# A nanobody against a Clostridium Se/S carrier-like protein

The starting design is a nanobody (VHH) that sits against a helix and the C-terminal tail of its target, a putative Se/S carrier protein-like domain-containing protein from Clostridium.

Target sequence: MKDLNVCIIAFPSTSESVNLYKVLKNKRYNVVMIQTPCTISAGCARSIEIKENDLENIINEIKTNNIEIRGIFRKALSESTRRYYYEELSF

Starting nanobody: QVQLQESGGGLVQPGGSLRLSCAASGFNINAYNMSWVRQAPGEGREWVSYIKVFNDRTYYADSVKGRFTIARDNVKNTLYLLMDSLKSDDTAVYYCARSRVTPERLLQGGGNAVWGQGTQVTVSS

Structure prediction before any mutation:
Amino acid sequence: MKDLNVCIIAFPSTSESVNLYKVLKNKRYNVVMIQTPCTISAGCARSIEIKENDLENIINEIKTNNIEIRGIFRKALSESTRRYYYEELSF
Amino acid sequence: QVQLQESGGGLVQPGGSLRLSCAASGFNINAYNMSWVRQAPGEGREWVSYIKVFNDRTYYADSVKGRFTIARDNVKNTLYLLMDSLKSDDTAVYYCARSRVTPERLLQGGGNAVWGQGTQVTVSS
């Protein structure tokens, strides 16, 4: 499995994703708003892609700001199919 | 350096109480699922208690439910296990662990777990 060093954060609503995005940008984290991969959520949901090394600090921001999330996933590459997939982390 | 260091074990009489501590360094316990696991002599590891990152929901094995309490102190970056009404069956080495997996996968060696060195608890008359 190739190391991509990114995670994505999925949300129950767009308002939660926008709220966290603003907090993280204000604190100068390197984060990207993306469309939630279909393997994680059907529909037009938005997620935040973050650097894996920032995960611990970003979890603290989520808790401090009382932001509700659906889950956090680590992005990985399947060597056999050569496609990206997501591993859900337990929280 | 990511480390967990347990303390507070010892010899206690049945019916007694102990408070175990697990000091964490190199990471914030607030960002991980934290567990207590014990291993009695000659036996496999048994999951004891678990506290989740979000909502701080706590879980206990049936064998300790109502007697043990897991708690997290984010200021001191320390996990606690408060043990009341101790029985001889509670004699074991107690370990704390951080993980991003369920207790079942933790016991199977999965999920980038970090373990402490253990602290001995002996319940004997």

Numbering runs sequentially along each chain and follows no antibody scheme. The nanobody's CDR1 loop lies along the target helix at E56, I59, N60 and K63. In CDR2, F54 nestles among target I59, I62, K63, I69 and F91. All three CDR loops meet the target's tail, which runs from L89 to F91.

Every structure and outcome here is a computed prediction, untested by experiment. Each mutant is made from the baseline, the best design so far, and compared with it.

## CDR1 along the helix and tail

What does N30Q do in CDR1, where N30 hydrogen-bonds to target N60 and K63 and rests against the latter? It is expected to reduce affinity, so N30 stays. The mutant cannot be placed reliably on the target, which leaves its contacts unknown. Glutamine keeps the amide, so its extra length may be the difficulty.

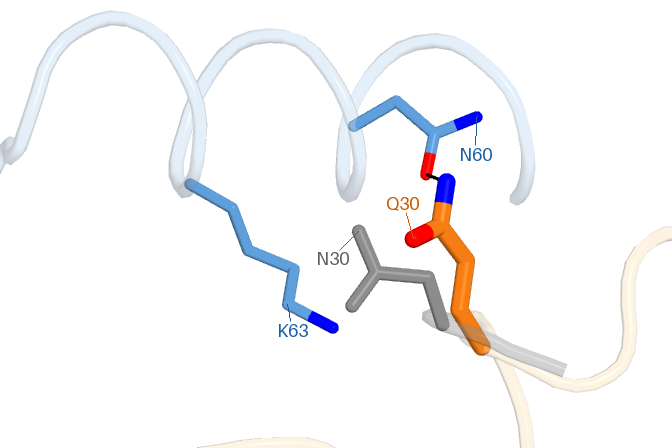
N30Q is shown with the old side chain in gray, the new one in orange, and target N60 and K63 in blue. The close-ups each come from a single predicted structure, whose polar contacts are dashed; some don't hold up in repeat predictions, and the text doesn't count them.

What about N33R, at an asparagine that hydrogen-bonds to the side chain and backbone of target S90 and touches F91? Predicted affinity increases greatly, and this mutant becomes the baseline. R33 lies against both residues and hydrogen-bonds to the backbone of F91. Because F91 ends the modelled chain, its terminal carboxylate may suit a long, positive side chain.

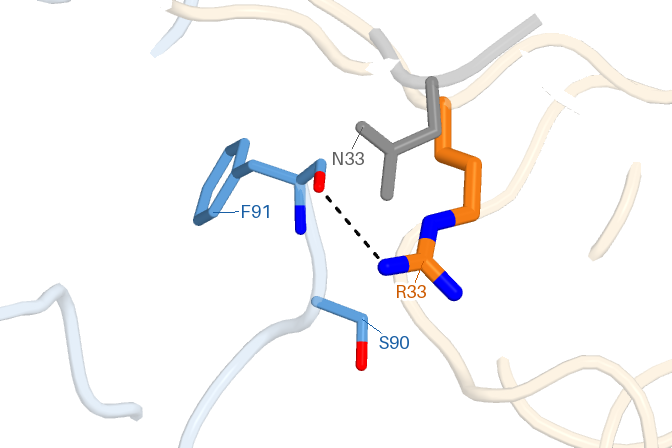
N33R is shown beside target S90 and F91.

How does Y32A fare, given that Y32 leans on target E56 and hydrogen-bonds to it? It is predicted to destabilize the complex severely. A32 makes no lasting contact, and the hydrogen bonds from binder N28 to E56 and from binder R33 to target F91 disappear. Binder R98 and R100 gain salt bridges to E56, and N30 gains a hydrogen bond to target K63, but these do not compensate. The tyrosine probably helps seat the whole loop.

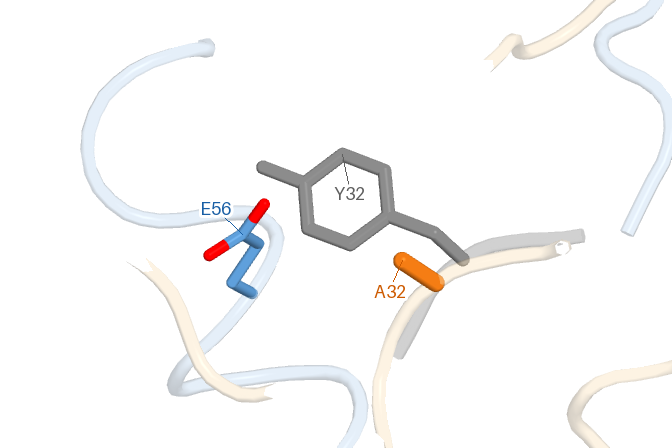
Y32A is shown with target E56.

## CDR3 beside the tail

What follows from V101Y, where the valine only grazes target S90? The modelled interaction gets much weaker. Y101 makes equally little contact, while binder R33 no longer rests against S90. The bulky ring may disturb its neighbours without offering the target anything new.

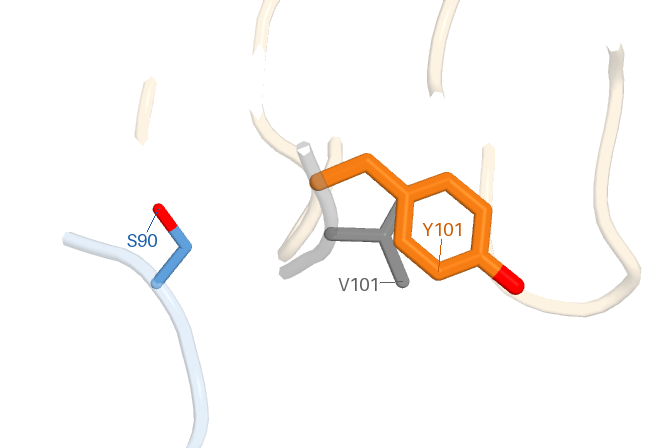
V101Y appears next to target S90.

What does R100T do to a residue that lies against target L55, L89 and F91 and shares a backbone-to-backbone hydrogen bond with S90? It is expected to hurt badly. T100 keeps that bond and touches L89 and F91, but loses L55. Binder R33 also loses its S90 contact and its hydrogen bond to F91. Threonine seems too short to span the space between tail and helix.

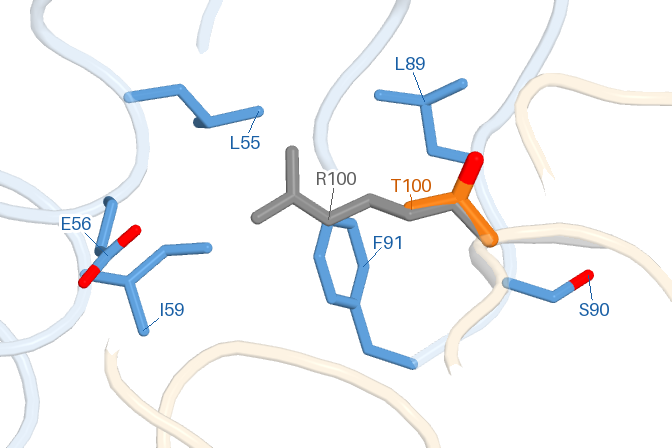
R100T is shown among target L55, E56, I59, L89, S90 and F91.

And R100F, which puts an aromatic ring where the arginine meets those same target residues? Predicted affinity is about unchanged, so R100 stays. F100 keeps the arginine's contacts and adds target I59. This suggests that the position needs reach and packing surface more than positive charge.

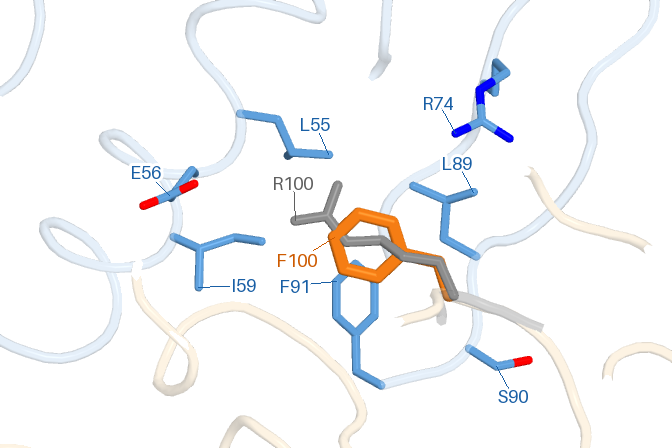
R100F is shown with nearby target residues, including L55, I59, L89 and F91.

## CDR1 and CDR2 across the helix and F91

What happens with A31R, where the small alanine sits against target E56 and I59? Predicted affinity decreases. R31 keeps both contacts, touches target N60, and hydrogen-bonds to N60 and the backbone of E56. However, binder N28 loses its backbone hydrogen bond to E56. Making room for arginine may shift the loop at a cost that exceeds the value of the added contacts.

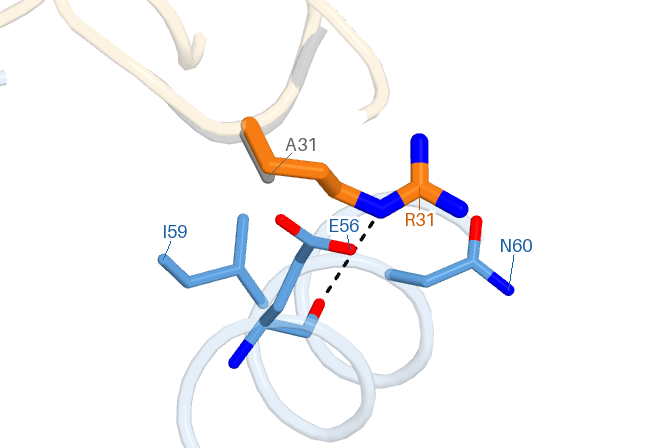
A31R appears with target E56, I59 and N60.

How does N30S fare, given that N30 in this baseline holds target K63 only through its own backbone? The modelled interaction stays about as strong, and the replacement is not kept. S30 retains that hydrogen bond and adds one to target N60. The extra bond may be worth little because water can satisfy the same groups.

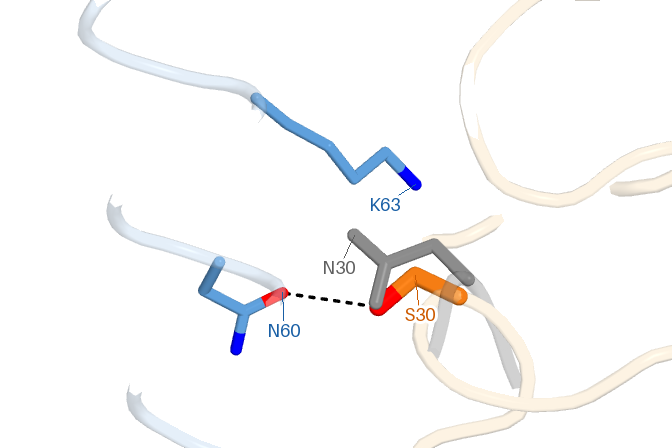
N30S is shown near target N60 and K63.

What does reversing a charge with K52E do, where the CDR2 lysine rests against target F91? It is expected to neither help nor hurt, and K52 stays. E52 still touches F91, although binder R33 loses contact with target S90. The hydrocarbon stem that lysine and glutamate share may matter more here than the charge.

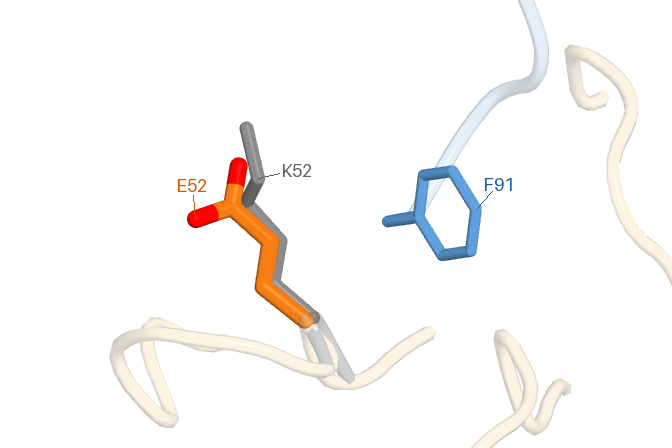
K52E is shown alongside target F91.

What comes of R33I, at the arginine that touches target S90 and hydrogen-bonds to the backbone of F91? It is expected to reduce affinity sharply. No dependable binding arrangement emerges, so the new contacts are unknown. Isoleucine is shorter and has no side-chain hydrogen-bond donor, which plausibly leaves it unable to hold the end of the target chain.

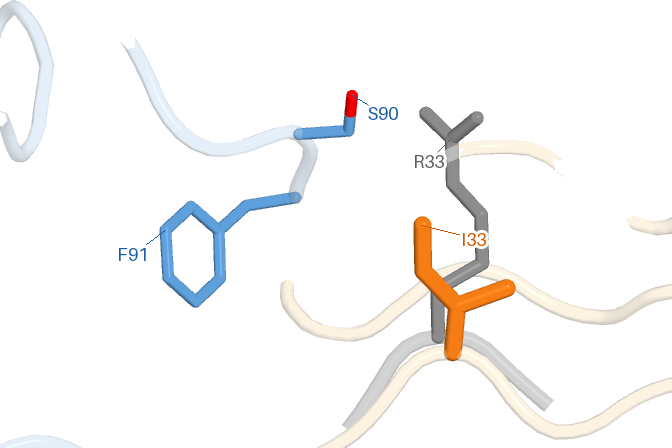
R33I appears with target S90 and F91.

What is the effect of V53D, where the CDR2 valine lies against target K63 and F91 and its backbone hydrogen-bonds to K63? It is predicted to destabilize the complex greatly. The mutant's position on the target is uncertain. Despite the nearby lysine, enclosing a carboxylate in a spot suited to hydrocarbon is probably costly.

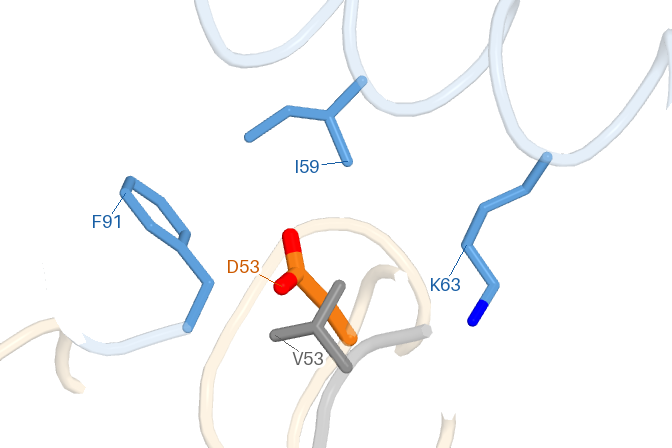
V53D is shown with target I59, K63 and F91.

What if N30G removes the side chain from the residue whose backbone bonds to target K63? Predicted affinity holds roughly level, and the baseline stands. G30 preserves the bond, though binder V53 stops resting against K63. As with serine, the backbone seems to do the useful work at this position.

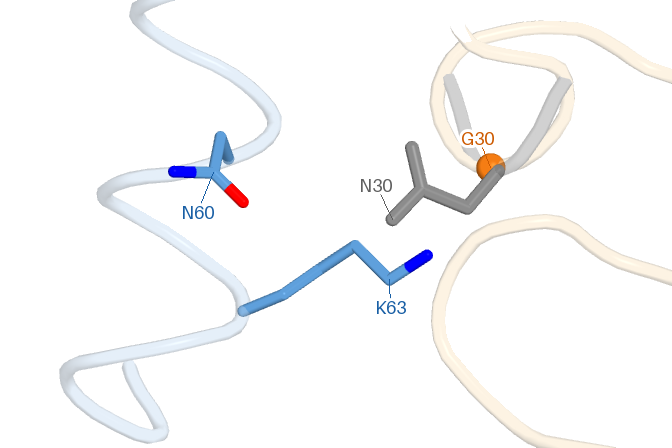
N30G is shown beside target N60 and K63.

How does V53W fare, with a large ring replacing the valine next to target K63 and F91? The modelled interaction gets far weaker. There is no trustworthy placement from which to read contacts. Tryptophan may be too big for the space, in which case being hydrophobic is not enough.

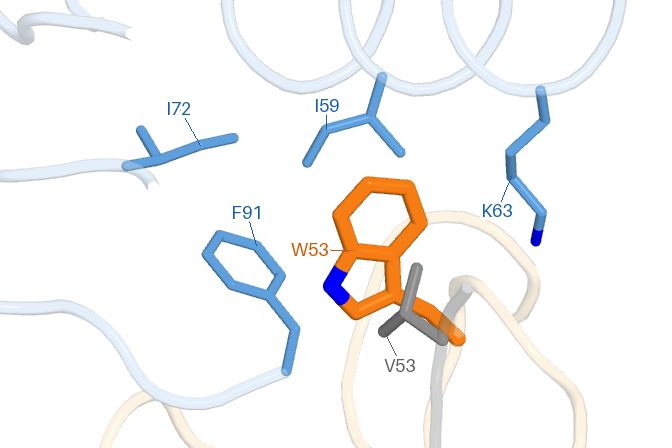
V53W is laid onto the earlier design's pose, with target I59, K63, I72 and F91.

And V53A, which trims the same valine beside target K63 and F91 to a methyl group? Predicted affinity decreases steeply. Again the nanobody cannot be placed with confidence. With charged, larger and smaller replacements all faring poorly, this spot appears to need a nonpolar side chain close to valine in size.

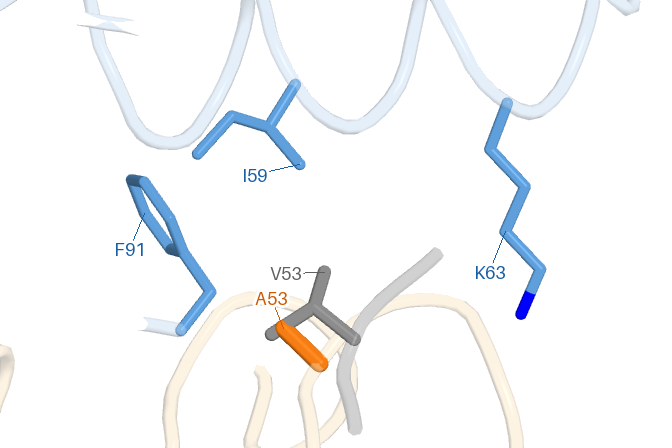
V53A appears with target I59, K63 and F91.

## The hydrophobic patch around F91

What does R100W do in CDR3, where the arginine spans target L55, L89 and F91 and bonds to S90 through the backbone? It is expected to enhance affinity, and it joins N33R in the baseline. W100 keeps all these contacts and adds target I59. Phenylalanine reaches the same residues without a predicted gain, so the added contact alone does not explain the result. The broader indole ring may fill the patch more completely.

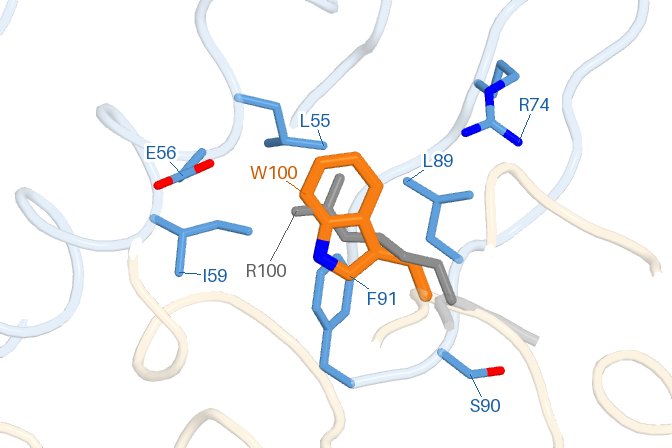
R100W is shown among target residues including L55, I59, L89, S90 and F91.

What about K52N on this baseline, where the lysine still leans on target F91? It is expected to hurt. N52 touches F91 too, and binder V53 gains a backbone-to-backbone hydrogen bond with F91, but binder R33 loses its own bond to that residue. Asparagine, shorter than lysine or glutamate, may let the tail settle in a way less suited to R33.

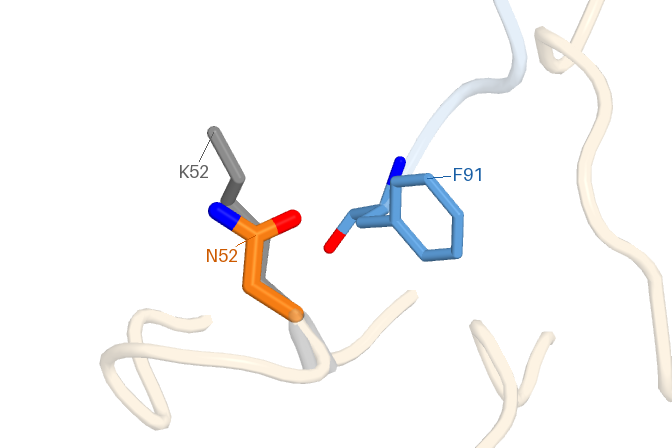
K52N is shown next to target F91.

## The edge of CDR1 near E56

What does adding a hydroxyl with F27Y do, where F27 only brushes target E56? The modelled interaction gets weaker, so F27 stays. Y27 has the same marginal contact with E56, and the contacts offer no explanation for the loss.

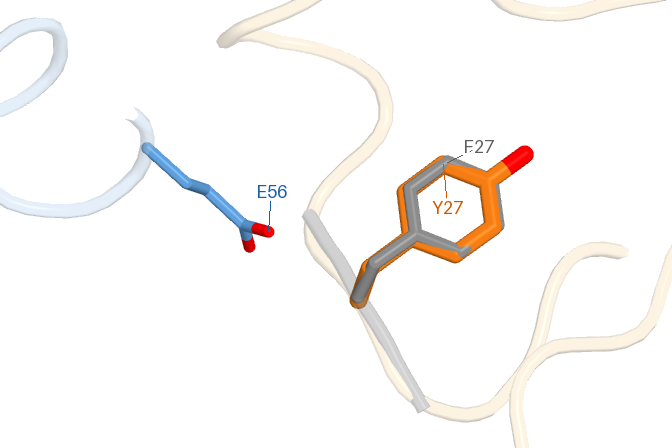
F27Y is shown with target E56.

## The whole interface

The best design overall is N33R/R100W. Its predicted affinity is far higher than that of the starting design, and its interface is modelled with confidence.

Final nanobody: QVQLQESGGGLVQPGGSLRLSCAASGFNINAYRMSWVRQAPGEGREWVSYIKVFNDRTYYADSVKGRFTIARDNVKNTLYLLMDSLKSDDTAVYYCARSWVTPERLLQGGGNAVWGQGTQVTVSS

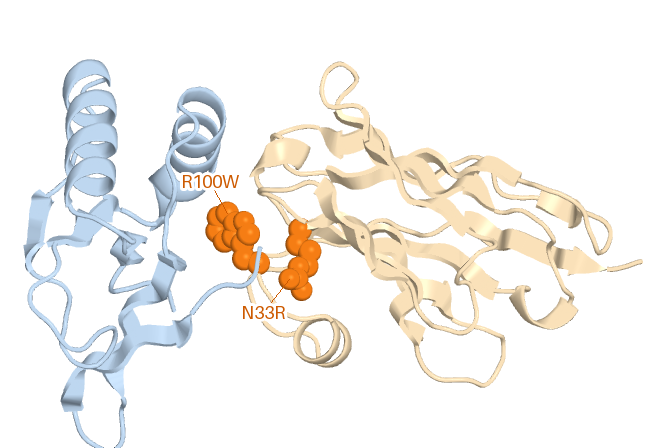
The final complex is shown with the target in pale blue, the binder in pale orange, and the side chains changed by N33R/R100W as orange spheres.

The predictions favor a binder that holds the target's helix and tail together. At binder position 33 they favor arginine, which reaches the backbone of target F91. At position 100 they favor a large side chain, tryptophan above the others tried, covering target L55, I59, L89 and F91 while its backbone bonds to S90. They also favor keeping binder Y32 against target E56, V53 against target K63 and F91, and the small A31 against the helix. Binder F54 is well embedded in the interface, though no mutant tests it.

There is more freedom at binder position 30, which tolerates serine or glycine, and at 52, which tolerates glutamate. The predictions argue against glutamine at 30, asparagine at 52, shorter branched side chains at 33 and 100, a change of size or charge at 53, and tyrosine at the peripheral positions 27 and 101. They also discourage gaining new polar contacts at the expense of the hydrogen bonds from binder N28 to target E56 and from binder R33 to target F91.